# Fitting a minibinder to a DUF6296 protein

The surface this binder covers is a patch of beta strands and neighbouring loops on a DUF6296 family protein from Streptomycetaceae. Alanine, valine and proline make much of it nonpolar, with arginines and an aspartate adding charge.

The target sequence: MTISPGSAYALRLRDAVGTVRPAVVTASTRTGPAGHRVFADSDGALQVEIACTGEHRILRSARGLRIISAACLS

The starting binder, 93 residues long: SEEAQRRFRKFARRLAKKAEKVQKKMKGKSPKEKQKLIKKFGRELGKMLKQAKGINKRKARKAAKFMFEWPVSENPGLDSEKNRNFFDKILNQ

The two are predicted to dock like this:
Amino acid sequence: MTISPGSAYALRLRDAVGTVRPAVVTASTRTGPAGHRVFADSDGALQVEIACTGEHRILRSARGLRIISAACLS
Amino acid sequence: SEEAQRRFRKFARRLAKKAEKVQKKMKGKSPKEKQKLIKKFGRELGKMLKQAKGINKRKARKAAKFMFEWPVSENPGLDSEKNRNFFDKILNQ
């Protein structure tokens, strides 16, 4: 199972002070250290590796940011 | 296409910024005031969807629905089912 270049995920994020915020990330051409596609927001400040199984890890983000949930949009 | 993906990213960022603004505005408000803000937000998202060009409409609608439902879910005093139905009607206009 592969994630197409048009794939996107809706994320619920928790920042360092506990505030929940939404984000959408879309597939890039890069792969992460675990070999899965890297997804990013529009300016690249948030980068997340997401497996086709739904497992995810943050590669780049604001300090203390954690993913609460991820849902595929495509 | 690469351009459609770029346009979707910008559209989604705009959605997220608007959702965060609405959530901030609702802080300290009564349930009635929050419901008014949510309805206004939903109509604004519907307008953004109608004006969007060069993006996958199905994906854009899913993103808008996520961003609309997020502030509703953060405010338990709001009726999630009624608001979902409200926005579904907007999406079908």
């Amino acid at each position: 199972m592969t994630i197409s270049p048009g794939s996107a995920y809706a994320l619920r994020l928790r920042d360092a002070v506990g505030t929940v915020r939404p984000a959408v990330v879309t597939a890039s051409t890069r792969t992460g250290p675990a070999g899965h596609r890297v997804f990013a927001d529009s300016d690249g400040a948030l980068q997340v590796e997401i497996a086709c199984t739904g497992e995810h890890r943050i590669l780049r983000s604001a300090r203390g940011l954690r993913i609460i949930s991820a849902a595929c949009l495509s | 296409s690469e351009e459609a993906q770029r346009r979707f990213r910008k559209f989604a960022r705009r959605l997220a910024k608007k959702a965060e603004k609405v959530q901030k505005k609702m802080k300290g408000k009564s349930p009635k005031e929050k419901q008014k803000l949510i309805k206004k937000f939903g109509r604004e998202l519907g307008k953004m969807l109608k004006q969007a060009k060069g993006i996958n409409k199905r994906k854009a609608r899913k993103a808008a629905k996520f961003m609309f439902e997020w502030p509703v879910s953060e405010n338990p005093g709001l009726d999630s089912e009624k608001n979902r139905n409200f926005f579904d009607k907007i999406l079908n206009q």

The binder lays two helices across the patch. Helix 1 covers target Val24 and Thr26 and reaches Asp43, while helix 3 meets target Ala10, Arg12, Val20, Pro22 and Leu73. Each step changes the parent, meaning the best design so far. Nothing here is measured: every structure and outcome is a computed prediction.

## Step 1: Gln5Met, Lys62Met, Phe66Met, Trp70Asp

Binder Gln5 grazes target Thr26, and Lys62 hydrogen-bonds to the backbone of target Leu73. Phe66 rests on target Ala10, Arg12 and Pro22, and Trp70 covers target Val20, Arg21 and Pro22.

With these changes, predicted affinity falls far below the parent's, and no reliable pose emerges. Removing two aromatic rings probably strips away nonpolar contact, though the four effects are entangled.

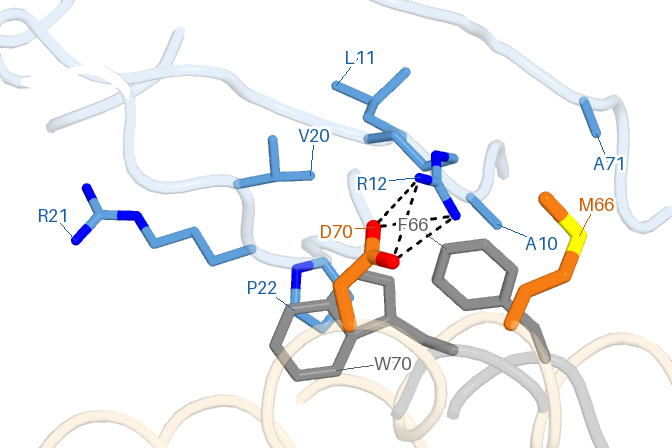
Phe66Met and Trp70Asp, with old side chains in gray, new ones in orange, and target residues including Ala10, Arg12 and Pro22 in blue. Here and below, any dashes link polar atoms that lie close in one sampled model; the description keeps to bonds found in a majority of the models.

## Step 2: Phe66Ile

Isoleucine replaces the helix 3 ring that lies over target Ala10, Arg12 and Pro22. This variant's affinity is estimated to be lower than the parent's.

Ile66 touches target Leu73 instead, the binder shifts, and its Phe8 leaves target Val24 and Thr26. A short, branched side chain probably cannot cover the same ground as a flat ring.

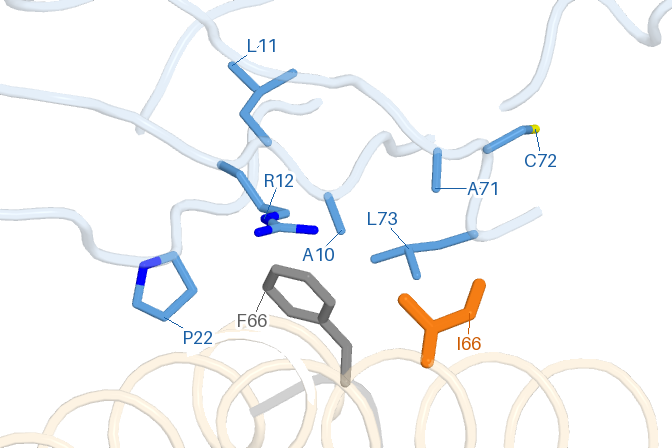
Phe66Ile beside target Ala10, Arg12, Pro22 and Leu73.

## Step 3: Phe66Met

The same ring over target Ala10, Arg12 and Pro22 becomes a flexible methionine. The predicted binding outlook is strongly negative.

The binder has no dependable placement, so this change alone could account for step 1. Position 66 seems to need shape as well as hydrophobicity.

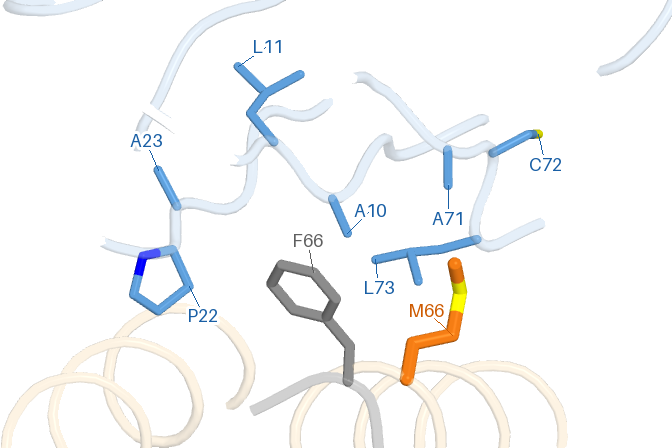
Phe66Met among target Ala10, Pro22, Ala71 and Leu73.

## Step 4: Glu20Arg, Val22Leu, Met67Asp, Pro71Ile

Binder Glu20 forms a salt bridge with target Arg21, and Met67 lies against target Pro22 and Ala23. Binder Val22 and Pro71 make no lasting target contact.

Modelled affinity drops sharply from the parent's, leaving the pose uncertain. Plausibly, Arg20 repels target Arg21, while Asp67 brings a charge onto nonpolar surface.

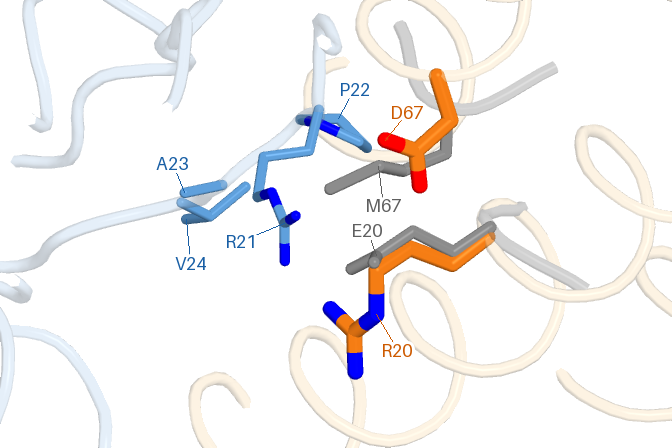
Glu20Arg and Met67Asp, overlaid on the parent's pose, with target Arg21, Pro22 and Ala23.

## Step 5: Glu20Val, Ala63Val, Phe66Val, Ser73Trp

Valines replace the binder's partner for target Arg21, an alanine brushing target Leu73, and the ring over target Ala10. Ser73, which hydrogen-bonds to target Arg12, becomes tryptophan.

Affinity is estimated to be far lower than the parent's. No convincing pose shows why, but giving up the ring and two polar contacts together is a likely cause.

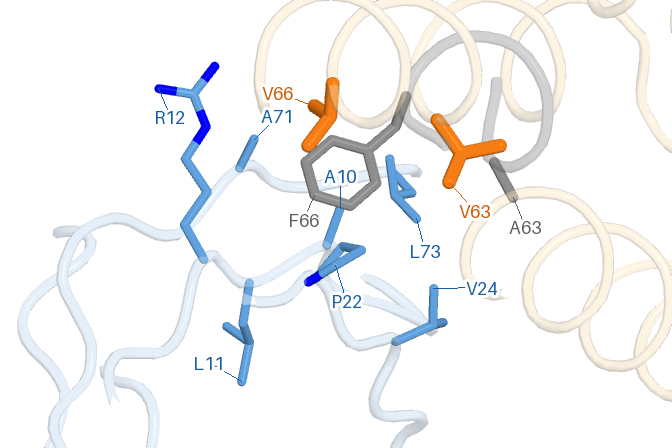
Phe66Val and Ala63Val near target Ala10, Pro22, Val24 and Leu73.

## Step 6: Arg9Leu

On helix 1, Arg9 touches target Ser42 and hydrogen-bonds to target Thr26 and the Ala27 backbone. With leucine here, the computed outlook for binding is very poor.

Leu9 keeps only packing against target Thr26. Binder Phe8 trades target Val24 and Thr26 for Leu73, and binder Glu20 loses its salt bridge. Arginine's long, polar side chain may help hold helix 1 in place.

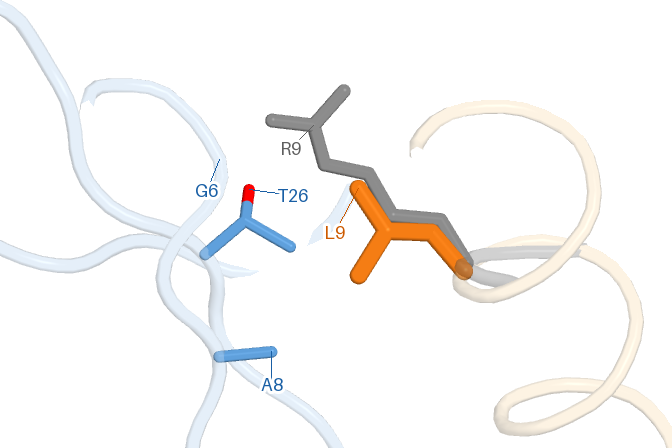
Arg9Leu near target Gly6, Ala8 and Thr26, with the parent overlaid on the new pose.

## Step 7: Glu20Phe, Ala63Gly, Phe66Trp, Glu74Val

In the parent, Glu20 pairs with target Arg21, Ala63 skims target Leu73, Phe66 covers target Ala10, and Glu74 leans on target Val20. The changes greatly reduce predicted affinity.

No clear pose remains. Tryptophan may be too bulky at 66, glycine may loosen helix 3, and phenylalanine cannot form a salt bridge.

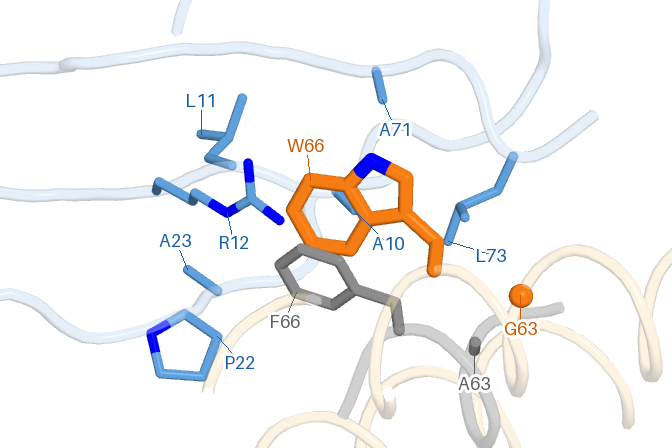
Phe66Trp and Ala63Gly with target Ala10, Arg12, Pro22 and Leu73.

## Step 8: Arg13Gln, Phe66Tyr, Met67Tyr, Trp70Tyr

Binder Arg13 hydrogen-bonds to target Ser42 and pairs with target Asp43. The other three residues all meet target Pro22. Estimated affinity comes out far below the parent's.

The binder cannot be placed with confidence. Three tyrosines may crowd the surface or bury hydroxyls without partners, and glutamine lacks arginine's charge.

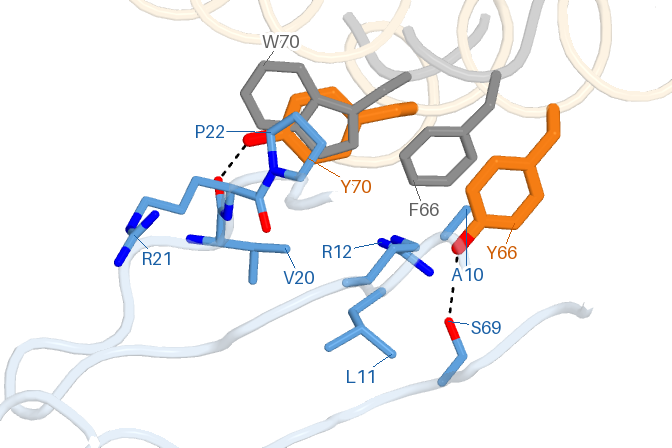
Trp70Tyr and Phe66Tyr beside target Ala10, Arg12, Val20 and Pro22.

## Step 9: Phe8Met, Ala12Ile, Arg13Tyr, Lys62Leu

Binder Phe8 sits on target Ala8, Val24 and Thr26, and Ala12 also meets target Val24. Arg13 pairs with target Asp43, and Lys62 holds target Leu73.

Prospects for binding are predicted to be much worse, with no trustworthy pose. Losing the ring while enlarging position 12 could spoil the fit of helix 1, and the lost polar contacts may add to the cost.

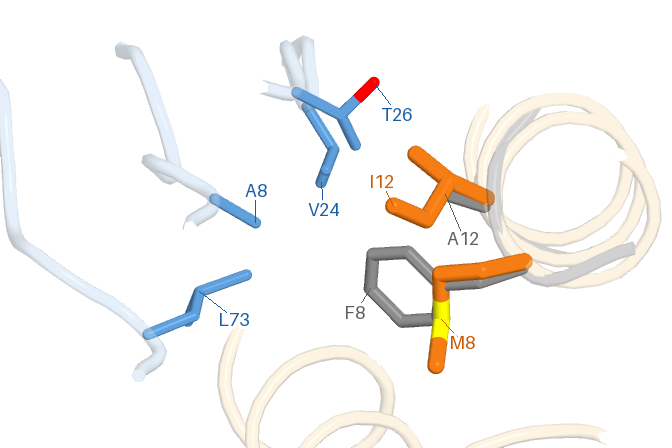
Phe8Met and Ala12Ile, overlaid on the parent's pose, with target Ala8, Val24, Thr26 and Leu73.

## Step 10: Trp70Leu

Leucine replaces the large helix 3 ring that spans target Val20, Arg21 and Pro22. Predicted affinity rises, and this variant becomes the parent.

Leu70 nestles against target Arg12, Val20 and Pro22, and binder Phe66 gains target Leu11 and Ala71. A smaller nonpolar neighbour probably lets that ring settle more closely. Binder Arg9 loses its hydrogen bonds here too, so their loss alone may not explain step 6.

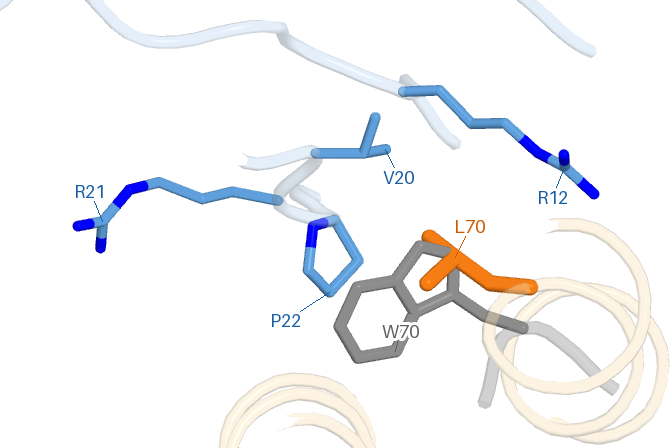
Trp70Leu among target Arg12, Val20, Arg21 and Pro22.

## Step 11: Gln5Ser, Phe8Tyr, Lys59Tyr, Glu74Gln

In the new parent, Gln5 touches target Gly6, whose backbone hydrogen-bonds to binder Lys59. Phe8 covers target Ala8, Val24 and Thr26, and Glu74 meets target Val20. The variant's affinity is estimated to be much lower.

Tyr8 turns to hydrogen-bond with the backbone of target Leu73, and Tyr59 rests on target Ser74. Ser5 only grazes target Pro5, while Gln74 stays on target Val20. Tyr8's departure from the strands is one plausible cause.

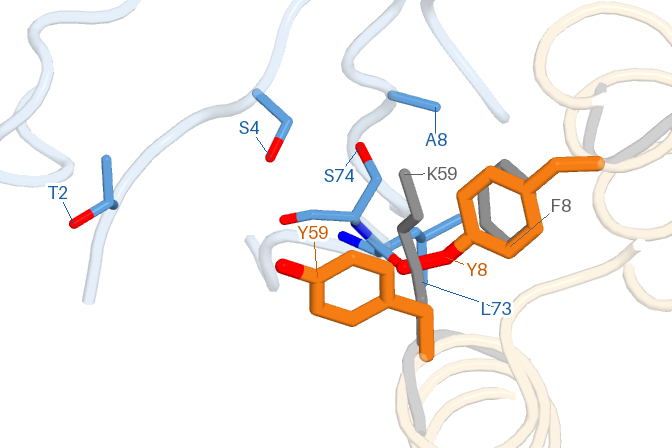
Phe8Tyr and Lys59Tyr near target Ala8, Leu73 and Ser74, with the parent overlaid on the new pose.

## Step 12: Ala16Ile, Phe66Leu, Glu69Trp, Ser73Asp

Binder Ala16 lightly touches target Pro22, and Phe66 spans target Ala10, Leu11, Arg12 and Ala71. Glu69 skims target Arg12, to which binder Ser73 hydrogen-bonds. The modelled binding outlook is strongly unfavourable.

Some new contacts look attractive: Ile16 reaches target Pro22, Ala23 and Val24, and Asp73 forms a salt bridge with target Arg12. But Trp69 makes little contact, and Leu66 keeps only target Ala10 and Ala71. Thinner packing at 66 may outweigh the gains.

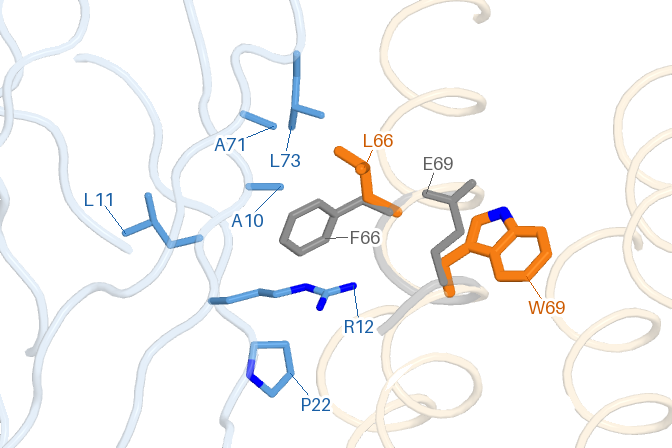
Phe66Leu and Glu69Trp with target Ala10, Leu11, Arg12 and Ala71.

## Step 13: Phe8Tyr

This change adds just a hydroxyl to the ring on target Ala8, Val24 and Thr26. Computed affinity falls steeply relative to the parent.

As in step 11, Tyr8 abandons those residues and hydrogen-bonds to the backbone of target Leu73. The hydroxyl probably needs a polar partner, and reaching one costs the ring its seat.

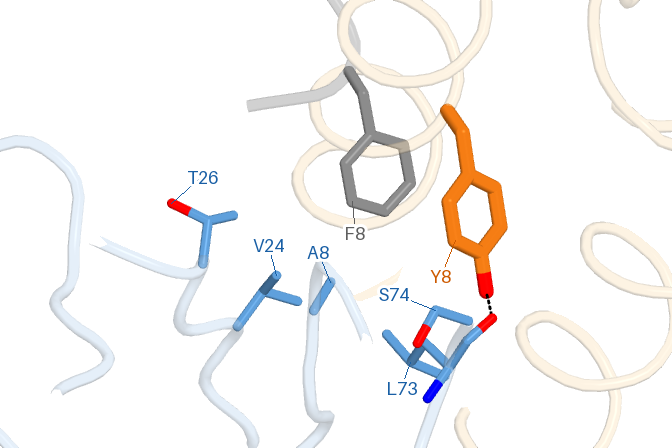
Phe8Tyr with target Ala8, Val24, Thr26 and Leu73.

## Step 14: Lys27Ala, Lys62Arg, Lys65Ala, Asn92Ser

Binder Lys62 lies against target Leu73. Lys27 in a loop, Lys65 on helix 3 and Asn92 on helix 4 have no persistent target contact. Affinity is estimated to be far weaker than the parent's.

None of the new residues holds the target, the pose moves, and binder Lys59 and Ser73 lose their hydrogen bonds. Arginine's broad tip may fit poorly at 62, though the other changes could act through the binder's fold.

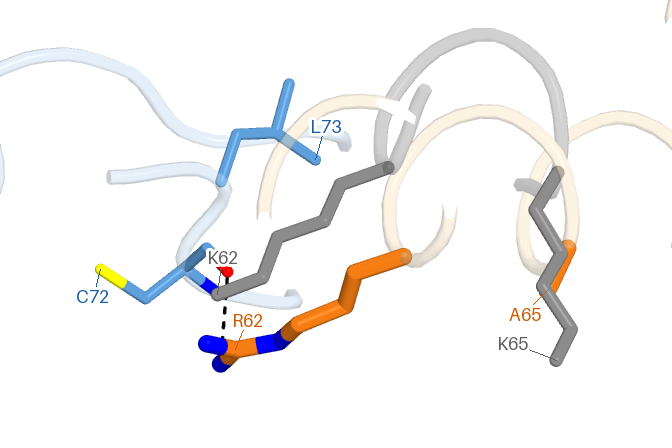
Lys62Arg and Lys65Ala beside target Cys72 and Leu73.

## Step 15: Glu20Arg, Lys59Leu, Phe66Leu, Leu70Trp

Binder Glu20 and Leu70 both touch target Pro22, Lys59 contacts target Gly6 and Leu73, and Phe66 covers the area around target Ala10. The predicted effect on binding is heavily negative.

Leu66 moves to target Leu73, which binder Leu59 also touches. Trp70 resumes its former contacts, and Arg20 lies against target Arg21. Adjacent positive charges, the missing ring at 66 and the reversal of step 10 may all contribute.

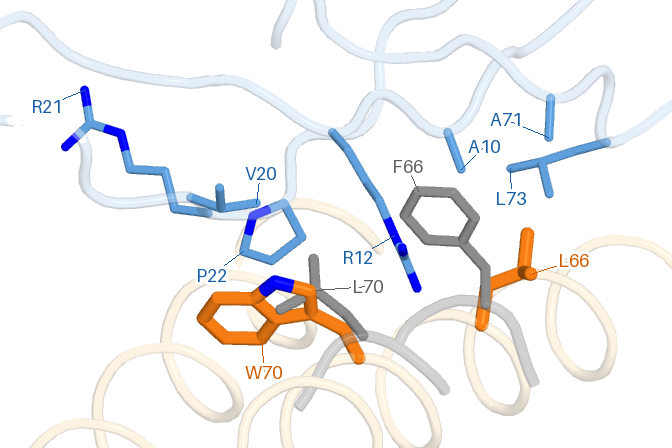
Leu70Trp and Phe66Leu near target Ala10, Val20, Pro22 and Leu73.

## Step 16: Gln23Leu, Lys59Met, Glu69Asp, Ser80Lys

Binder Gln23 grazes target Val20, and Glu69 grazes target Arg12. Lys59 hydrogen-bonds to the target's Gly6 backbone and touches its Leu73, while Ser80, on helix 4, has no stable contact. Predicted affinity increases over the parent, and all four changes are kept.

Leu23 still only brushes target Val20, Met59 skims target Ser7, Ala8, Leu73 and Ser74, and Asp69 and Lys80 make no lasting contact. Elsewhere, binder Arg13 gains a salt bridge with target Asp43, Glu74 gains one with target Arg12, and Lys62 hydrogen-bonds to the backbone of target Ser74. The benefit may therefore be indirect, and no single change can claim it.

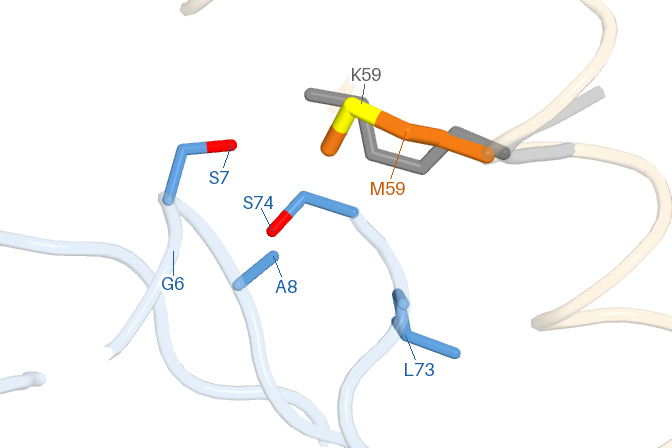
Lys59Met with target Gly6, Ser7, Ala8, Leu73 and Ser74.

## The resulting design

The best design is the step 16 variant, carrying Trp70Leu together with Gln23Leu, Lys59Met, Glu69Asp and Ser80Lys. It is predicted to bind far better than the start, with a confidently modelled interface.

Its sequence: SEEAQRRFRKFARRLAKKAEKVLKKMKGKSPKEKQKLIKKFGRELGKMLKQAKGINKRMARKAAKFMFDLPVSENPGLDKEKNRNFFDKILNQ

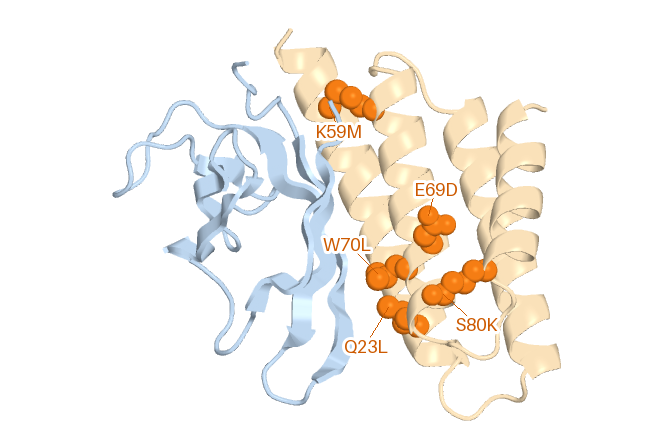
The whole final complex, with the target in pale blue, the binder in pale orange, and side chains that differ from the start as orange spheres.

## What this target wants

The predictions favour two phenylalanines against the strands: binder Phe8 on target Val24 and Thr26, and binder Phe66 on target Ala10, Leu11, Arg12 and Ala71. At position 70 they prefer leucine to tryptophan. Binder Ala12, Ala16, Ala63 and Met67 complete the nonpolar face, though none is tested alone.

Around that face, they favour arginine over leucine at position 9. The best model also matches charges, pairing binder Arg13, Glu20 and Glu74 with target Asp43, Arg21 and Arg12 respectively, while binder Lys62 and Ser73 supply hydrogen bonds.

The clearest things to avoid are tyrosine at 8 and isoleucine or methionine at 66, and every other replacement at 66 also appears only in much poorer variants. Grouped changes argue more tentatively against aspartate at 67 or 70 and arginine at 20 or 62. On this surface, the predictions favour new polar contacts only while both rings stay seated.